An aspartate on a helix of the target, held by neighboring serines of the binder, is the most distinctive residue of this site. The target is the addiction module toxin RelE from Bacteroidota, and the binder is a nanobody, numbered sequentially along its chain. All structures and effects on binding are computational judgments, drawn from a structure prediction model's assessment of the interface rather than from measurement.

Target sequence: MRTFATKELEEVKGGIQKFEKLIVQEVCLLDDFEAQISSNPQYLSEYKTILSHMDFIAHGKTLPSTKFRKIKGAKTKVNEYEFKSKQLRVYACSISGGKLVVMGGYKKTQKNDINKFHSLVREYEDYIKLLENKK

Starting nanobody: QVQLQESGGGLVQAGGSLRLSCAASGSISYFNAMDWDRQAPGKQRELVATIYSSGITKYADSVKGRFTISRDNAKNTVYLQMNSLKPEDTAVYYCNAKKFSVFSGSEDYWGQGTQVTVSS

Modelled complex:
Amino acid sequence: MRTFATKELEEVKGGIQKFEKLIVQEVCLLDDFEAQISSNPQYLSEYKTILSHMDFIAHGKTLPSTKFRKIKGAKTKVNEYEFKSKQLRVYACSISGGKLVVMGGYKKTQKNDINKFHSLVREYEDYIKLLENKK
Amino acid sequence: QVQLQESGGGLVQAGGSLRLSCAASGSISYFNAMDWDRQAPGKQRELVATIYSSGITKYADSVKGRFTISRDNAKNTVYLQMNSLKPEDTAVYYCNAKKFSVFSGSEDYWGQGTQVTVSS
């Protein structure tokens, strides 16, 4: 079983919901995604907009479904969400007191990205369940 | 800070292979990207290959199918396997480690470079 940890999403603070990002065996997939898009000014602009939308949600505000929507997750026990821009997608799930940002992706690879996201959420749920059984 | 040291360069005939290594003085898991760049005399530096912390790789069109970037986190080393070498691959090859965050900006660390010369 892979190990998981979380760390604070420092760009989104001070709200009524906490935002964290997932670490999978010492790799933060969102940090990796930031590095992937870092040389593309359009992607960086879109990603900063997505961060501002996370801040809106963290402060109890609502967004239209074109920017933030709930994803139907057939086998996960948590709510799953998609933050959207023209070309980018960022995927998060619910956690106690907030949201856990799992990974970034692209509109053009959305089907594959969503499948990977669902798999990671399930794996994380199993890991957390195992830790809770150890008290 | 982290220091990077390249090795494995040299003289090789066209069609040959070389493997470059980039050894880091600290943990490479800190960085979210590791690159190989090259610069030939009188030309602009160009990105050759990138490996991200997730294992995703990207290549310049000029080297796709011939070069492979990889890494070994336990050895804090990044590799560039260069096959089917051509005279136009002649350049100084530089290792680059990046820690990028949208709001924190970037930290870049560069090695000193290793010469690769491909004779016809």
């Amino acid at each position: 079983m892979r190990t998981f940890a979380t760390k604070e999403l420092e760009e989104v603070k001070g709200g009524i919901q906490k935002f964290e990002k997932l670490i999978v065996q010492e790799v933060c997939l969102l940090d990796d995604f930031e590095a992937q898009i870092s040389s593309n000014p359009q992607y960086l602009s879109e990603y900063k907009t997505i961060l501002s939308h996370m801040d809106f949600i963290a402060h109890g505000k609502t967004l239209p479904s074109t920017k933030f929507r709930k994803i139907k997750g057939a086998k996960t026990k948590v709510n799953e969400y998609e933050f959207k821009s023209k070309q980018l997608r960022v995927y998060a799930c619910s956690i106690s007191g907030g949201k856990l940002v799992v990974m970034g992706g692209y509109k053009k690879t959305q089907k594959n990205d969503i499948n990977k996201f669902h798999s990671l959420v399930r794996e994380y749920e199993d890991y957390i369940k195992l830790l809770e059984n150890k008290k | 800070q982290v220091q990077l040291q390249e090795s494995g360069g040299g003289l090789v005939q066209a069609g040959g292979s070389l493997r470059l290594s980039c050894a880091a003085s600290g943990s490479i898991s800190y960085f979210n990207a590791m690159d190989w760049d090259r610069q030939a005399p009188g030309k602009q530096r160009e990105l050759v290959a990138t490996i991200y912390s997730s294992g995703i790789t990207k290549y310049a069109d000029s080297v796709k199918g011939r070069f492979t970037i990889s890494r070994d986190n336990a050895k804090n080393t990044v590799y560039l396997q260069m096959n089917s070498l051509k005279p136009e691959d002649t350049a100084v090859y530089y290792c680059n480690a990046k820690k990028f965050s949208v709001f924190s900006g970037s930290e870049d660390y560069w090695g000193q470079g290793t010469q690769v010369t491909v004779s016809s």

That aspartate, target D32, accepts hydrogen bonds from binder S53 and S54 in CDR2, while binder Y52 lies against target A35 and Q36. In CDR1, binder N32 hydrogen-bonds to the backbone of target D31. CDR3 sets F100, V102 and F103 against a surface that includes target E11, E34, L44, Y47 and L51. The starting design is the first running best.

## Variant 1: positions 54 and 100

S54->T adds a methyl group to a serine bonded to target D32, and F100->Y adds a hydroxyl to the ring resting on target E34, S38 and L44. Provided both changes are present, the binder's hold is predicted to loosen greatly. No reliable binding mode emerges, and the starting design stays. Either addition may crowd a close fit.

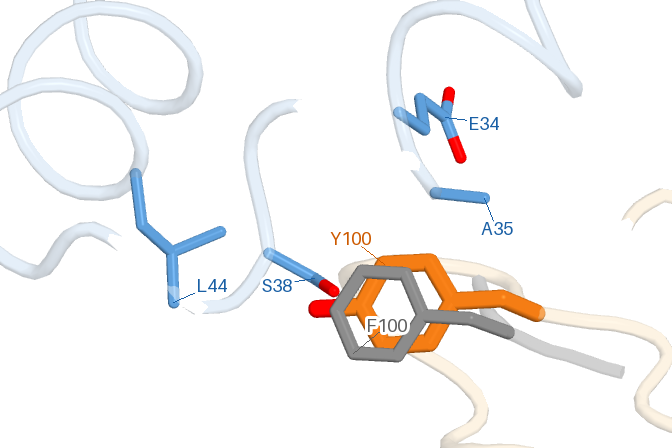
F100->Y, with the old side chain gray, the new one orange, and target E34, A35, S38 and L44 blue. The close-ups each come from a single predicted structure, whose polar contacts are dashed; the text counts only contacts that most of the models share.

## Variant 2: positions 32 and 99

N32->W replaces the amide that bonds to target D31 and touches A35, while K99->Y alters a CDR3 residue without a steady partner. If these changes go ahead, the running best is expected to remain much the better binder. The complex cannot be modelled with confidence, perhaps because an indole is too bulky for the asparagine's place.

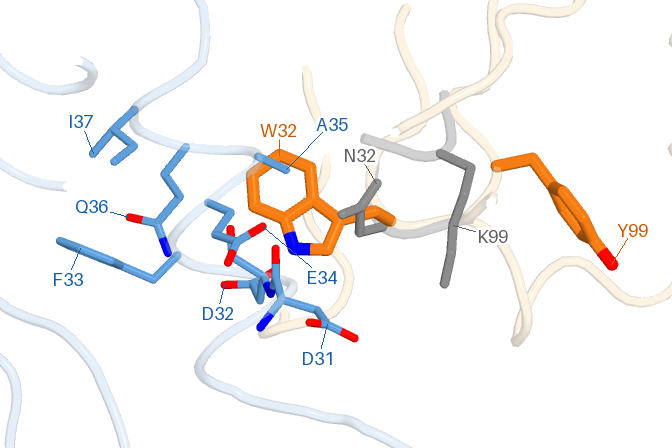
N32->W and K99->Y, overlaid on the earlier pose, with target D31 through I37.

## Variant 3: positions 100 and 106

F100->Y again alters the ring on target E34, S38 and L44, now with S106->T at a CDR3 position lacking stable contact. The predicted effect on binding is strongly detrimental, and the nanobody's placement becomes uncertain. Tyrosine's recurrence casts suspicion on its hydroxyl, although it is never tested alone.

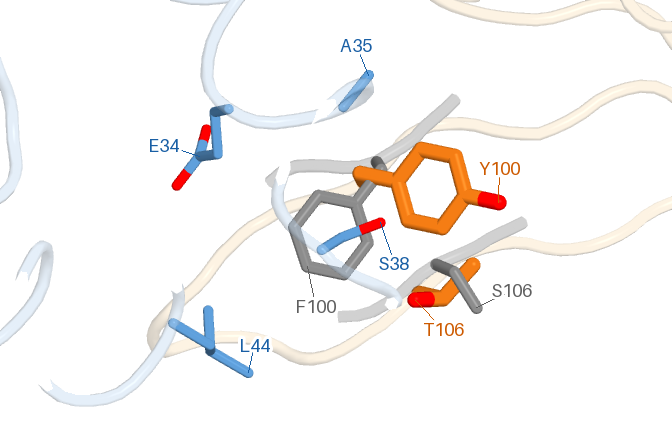
F100->Y and S106->T, with target E34, A35, S38 and L44.

## Variant 4: positions 33 and 103

A33->R lengthens a CDR1 residue that has no regular partner, and F103->L replaces the ring lying on target E11 and L51. Against the running best, predicted binding is stronger, and both changes are carried forward.

Binder R33 only grazes target A35, S38 and S39. Binder L103 settles against target E10 and E11, while V102 picks up target L51. The smaller leucine may let the loop seat more closely, and arginine may complement the acidic surroundings, but their contributions cannot be separated.

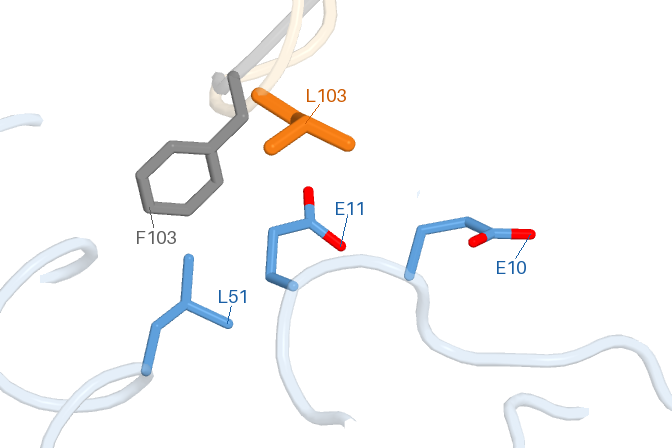
F103->L, with target E10, E11 and L51.

## Variant 5: positions 32 and 52

N32->F removes the amide bonded to target D31, and Y52->L removes the ring covering target A35 and Q36. With both present, the modelled grip loosens sharply, and no dependable pose remains. Phenylalanine's side chain cannot donate the hydrogen bond, and leucine may cover the helix less well than a flat ring.

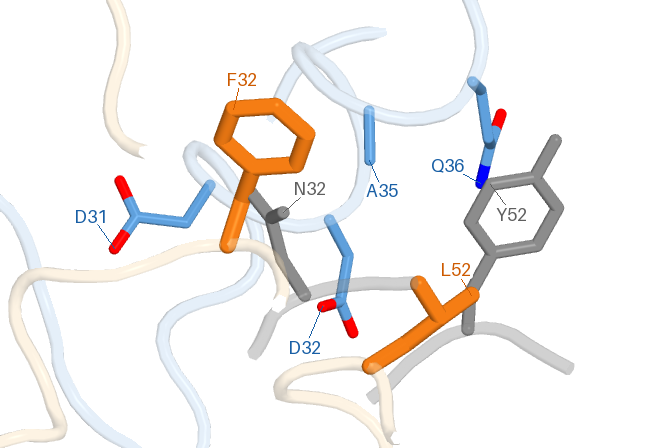
N32->F and Y52->L, with target D31, D32, A35 and Q36.

## Variant 6: positions 56 and 102

I56->E puts a charge on a CDR2 residue that brushes target D32 and Q36. V102->L enlarges a side chain nestled among target E34, Y47, K48 and L51. If both go ahead, the running best is predicted to bind far better than the variant. The new contacts are unresolved, but repulsion from target D32 and crowding around the leucine are both plausible.

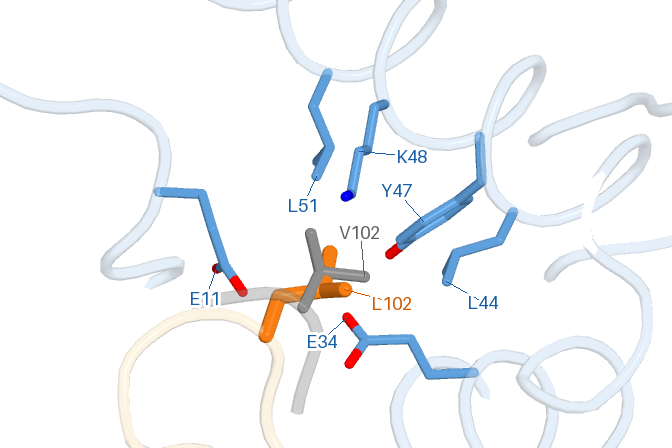
V102->L, with target E11, E34, L44, Y47, K48 and L51.

## Variant 7: positions 100 and 102

F100->N makes the residue on target E34, S38 and L44 polar, while V102->Y puts a large ring where valine meets target E34, Y47, K48 and L51. The computed effect is severely unfavorable, with no trustworthy arrangement of the complex. Asparagine probably gives up nonpolar contact, and tyrosine may overfill the valine's niche.

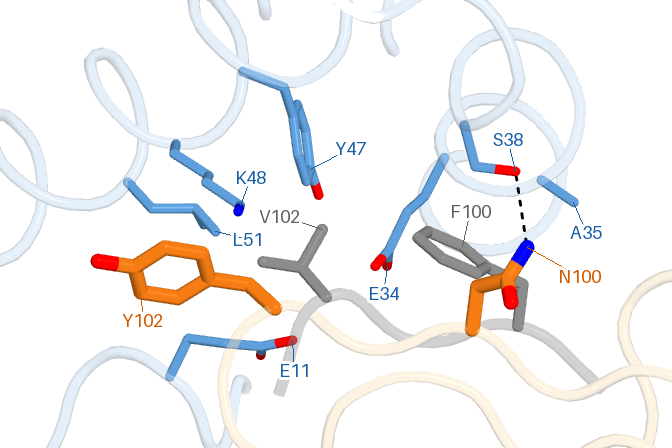
V102->Y and F100->N, with target E34, S38, Y47, K48 and L51.

## Variant 8: positions 32 and 103

N32->E places an acid at the contact with target D31, and L103->P replaces the leucine against target E10 and E11. Relative to the running best, expected binding is much weaker, and the pose is in doubt. A carboxylate cannot stand in for an amide donor and may be repelled here, while proline could distort CDR3.

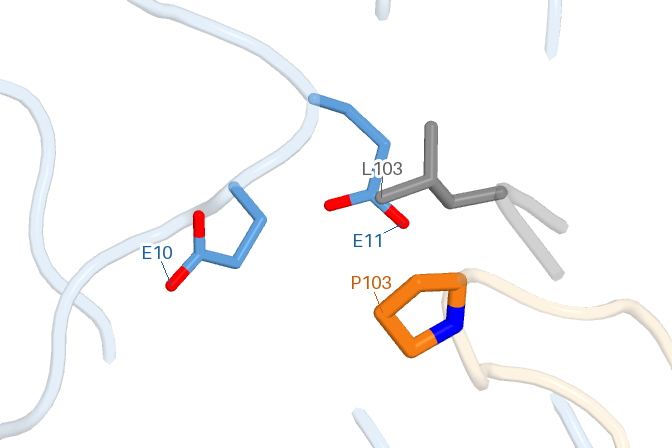
L103->P, overlaid on the earlier pose, with target E10 and E11.

## Variant 9: positions 53 and 54

S53->F and S54->T alter both serines that grip target D32 through backbone and side chain. Provided these changes are present, the hold is predicted to slacken drastically. The nanobody finds no well-defined position. Small residues likely let the backbone approach the carboxylate, so added bulk could interfere even though threonine retains a hydroxyl.

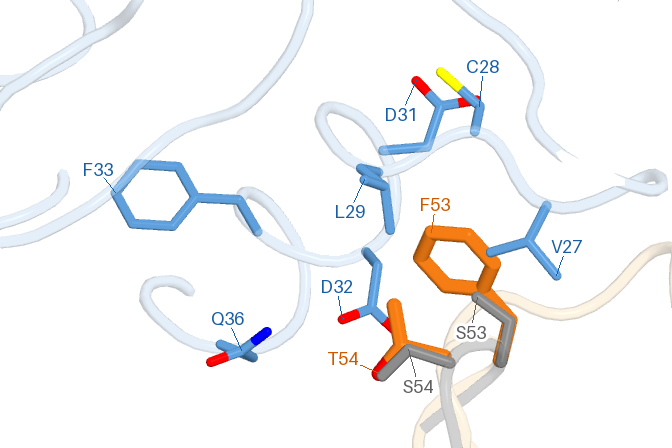
S53->F and S54->T, overlaid on the earlier pose, with target V27, D31, D32 and Q36.

## Variant 10: positions 32 and 52

N32->R lengthens the residue bonded to target D31, and Y52->S shrinks the one on target A35 and Q36. If they go ahead, the running best is expected to stay far ahead. No convincing complex is predicted. Positive charge near the acids is evidently not enough here, possibly because arginine fits poorly or serine leaves the helix uncovered.

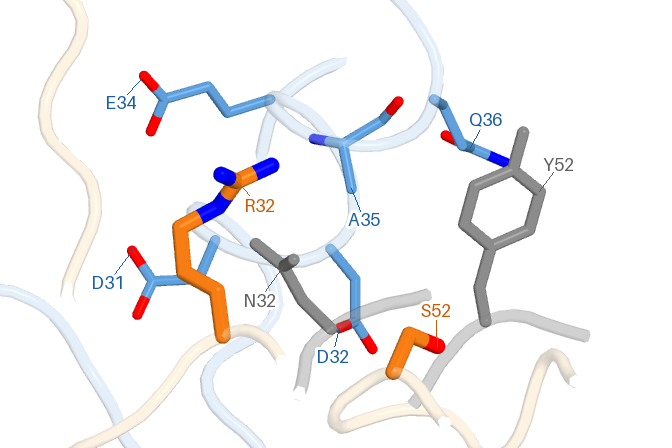
N32->R and Y52->S, with target D31, D32, E34, A35 and Q36.

## Variant 11: positions 52 and 54

Y52->I exchanges the ring on target A35 and Q36 for a branched chain, and S54->E replaces a hydrogen-bond partner of target D32. The modelled effect on binding is highly detrimental. The geometry is uncertain, but a carboxylate facing that aspartate would probably repel it, and losing the ring may add to the cost.

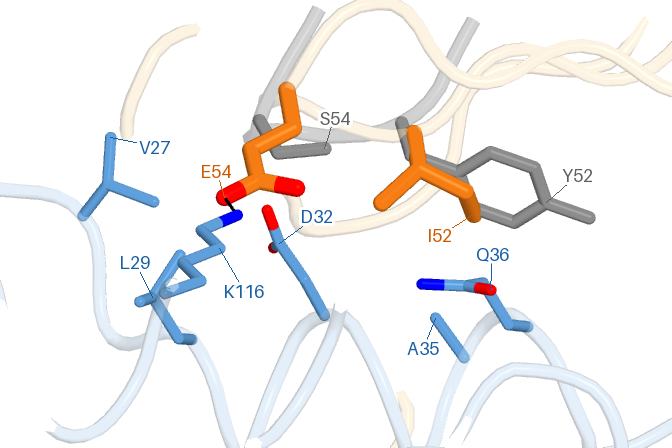
S54->E and Y52->I, with target V27, L29, D32, A35, Q36 and K116.

## Variant 12: positions 33 and 100

R33->Y replaces the arginine skimming target A35, S38 and S39, and F100->P removes the ring on target E34, S38 and L44. Compared with the running best, predicted binding is far weaker, without a settled pose. Proline may bend CDR3 away from the site, though the lost positive charge could also matter.

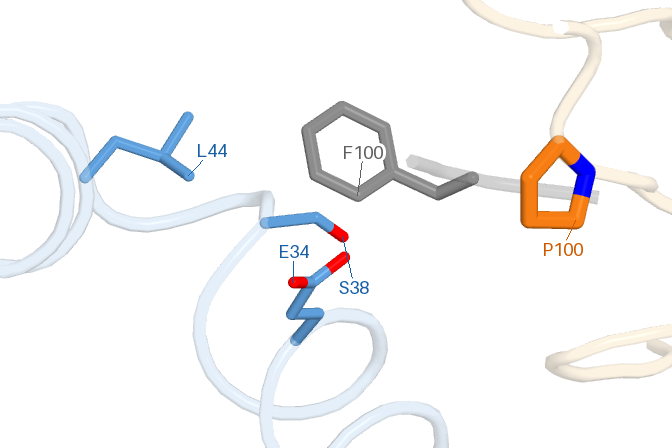
F100->P, overlaid on the earlier pose, with target E34, S38 and L44.

## Variant 13: positions 29 and 104

S29->T in CDR1 and S104->L in CDR3 enlarge serines that make no lasting contact with the target. Provided both are present, the binder's hold is predicted to tighten, and this variant becomes the running best.

Binder T29 now meets target E26, and L104 lies against target E11. Elsewhere, binder N32 adds close contact with target D31, and binder K99 forms a salt bridge to the same aspartate. Binder V102 trades target L51 for L44, while L103 loses target E10. The added carbon plausibly extends the interface at its edges, although the gain could also come from these indirect adjustments.

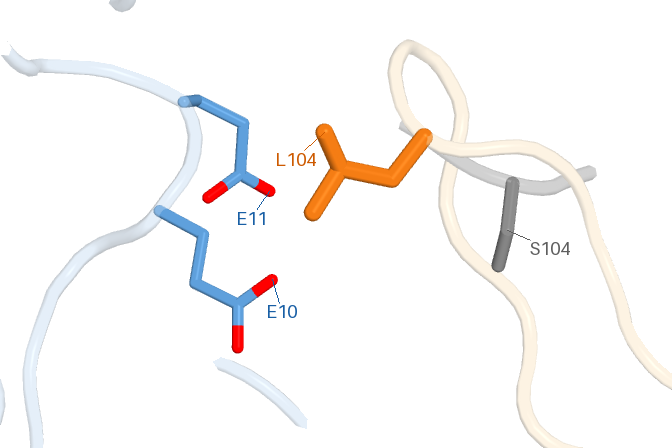
S104->L, with target E10 and E11.

## Variant 14: positions 53 and 102

S53->K replaces a serine bonded to target D32. V102->P replaces the valine that touches target L44, Y47 and K48 and bonds through its backbone to target E34. If both go ahead, the running best is computed to be much the better binder. No credible pose results. Proline lacks the backbone amide hydrogen that this bond presumably needs, and lysine may crowd CDR2.

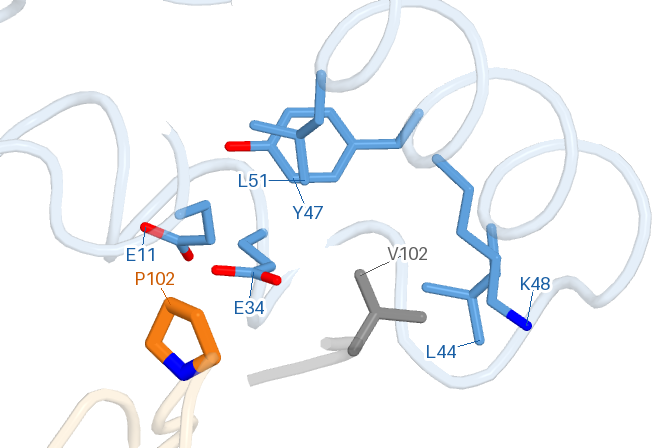
V102->P, overlaid on the earlier pose, with target E34, L44, Y47 and K48.

## Variant 15: positions 56 and 100

I56->T shortens a residue in glancing contact with target Q36, and F100->I replaces the ring on target E34, S38 and L44. The predicted effect on binding is favorable, and both changes are kept.

Binder T56 rests more fully on target Q36, I100 lies against target A35, and V102 regains close contact with target E34. An aromatic ring is therefore dispensable at position 100. Unlike tyrosine, asparagine or proline, isoleucine adds neither a polar group nor a backbone ring, which may explain its acceptance. Threonine may also suit the polar glutamine, so neither change earns sole credit.

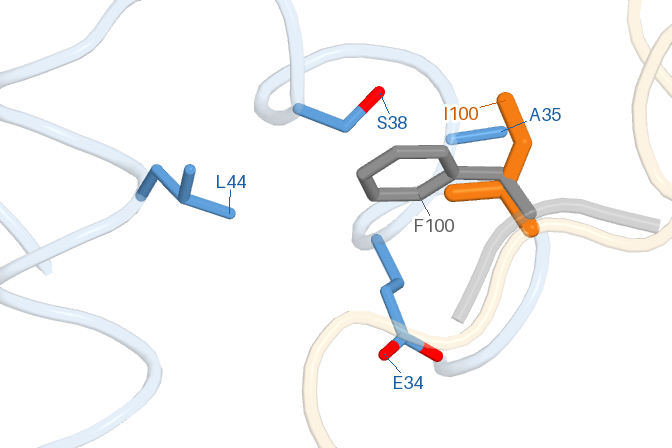
F100->I, with target E34, A35, S38 and L44.

## Variant 16: positions 53 and 104

S53->K alters a serine now bonded to target D32 through its backbone alone, and L104->F enlarges the leucine on target E10 and E11. Against the running best, modelled binding is much weaker.

Both new residues keep those contacts, so the local interactions do not explain the result. The losses appear in CDR1, where T29 leaves target E26 and N32 loses both its hydrogen bond and its packing with target D31. Extra bulk may shift the nanobody enough to lift that loop.

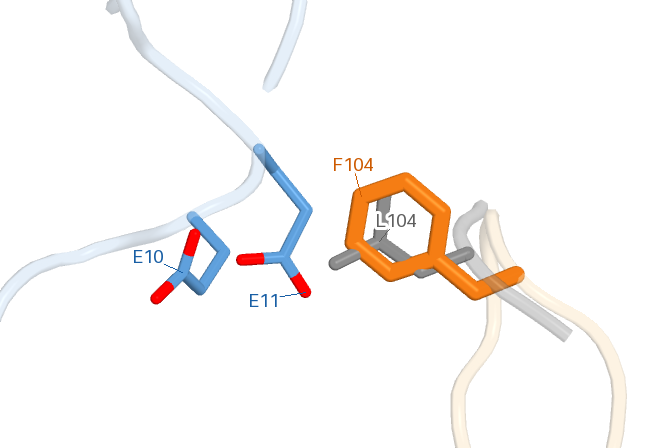
L104->F, with target E10 and E11.

## Variant 17: positions 52 and 101

Y52->Q removes the ring on target A35 and Q36, and S101->D charges a CDR3 residue lightly touching target E11 and E34. With both present, the hold is expected to loosen severely, and the binding mode is unresolved. Aspartate is probably repelled by the glutamates, and flexible glutamine may substitute poorly for the ring.

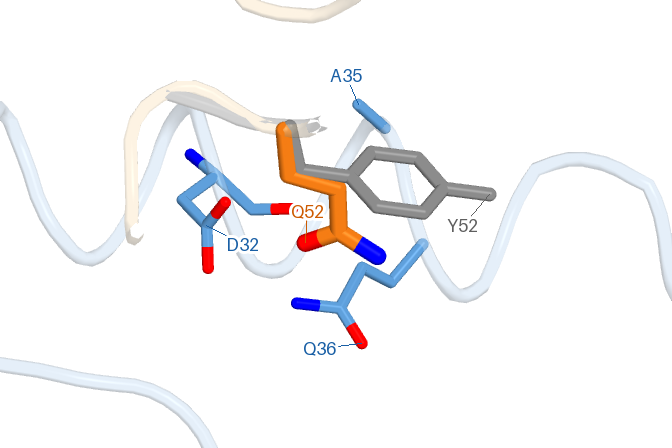
Y52->Q, overlaid on the earlier pose, with target D32, A35 and Q36.

## Variant 18: positions 52 and 104

Y52->I replaces the tyrosine on target A35 and Q36, while L104->V shortens the residue against target E10 and E11. If these changes go ahead, the running best is predicted to remain by far the better binder. No firm placement emerges. Valine may lack reach, but every variant without Y52 fares badly, which suggests that the ring matters.

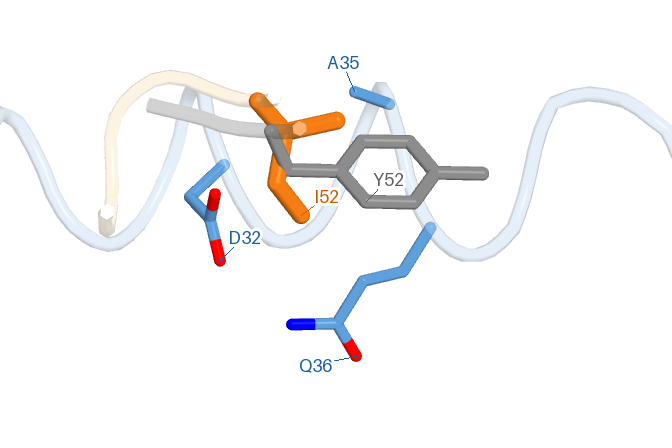
Y52->I, with target D32, A35 and Q36.

## The resulting design

The overall best is variant 15, which carries S29->T, A33->R, I56->T, F100->I, F103->L and S104->L. Its interface is modelled with confidence, and it is predicted to bind far better than the starting design.

Final nanobody: QVQLQESGGGLVQAGGSLRLSCAASGSITYFNRMDWDRQAPGKQRELVATIYSSGTTKYADSVKGRFTISRDNAKNTVYLQMNSLKPEDTAVYYCNAKKISVLLGSEDYWGQGTQVTVSS

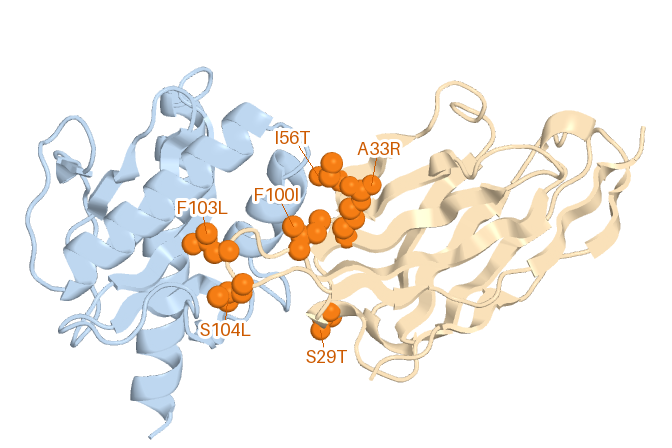
The final complex, with the target pale blue, the binder pale orange, and side chains that differ from the start as orange spheres.

The predictions favor a binder that preserves a close fit along the target helix from D31 to Q36. On the binder, this means an asparagine at 32 for the backbone of target D31, small serines at 53 and 54 around target D32, and a tyrosine at 52 over target A35 and Q36. Binder K99 adds a salt bridge to target D31, although it also sits near the like charge of target K7.

In CDR3, the predictions favor moderately sized aliphatic side chains: isoleucine at 100, valine at 102 with its backbone free to bond to target E34, and leucines at 103 and 104 beside target E11. Threonines at 29 and 56 supply peripheral contacts with target E26 and Q36. The predictions disfavor new acids facing this acidic surface, prolines in CDR3, polar groups at 100, loss of the ring at 52, and added bulk at 32, 53, 54 or 102. Because every change is tested with a partner, each of these preferences remains an inference.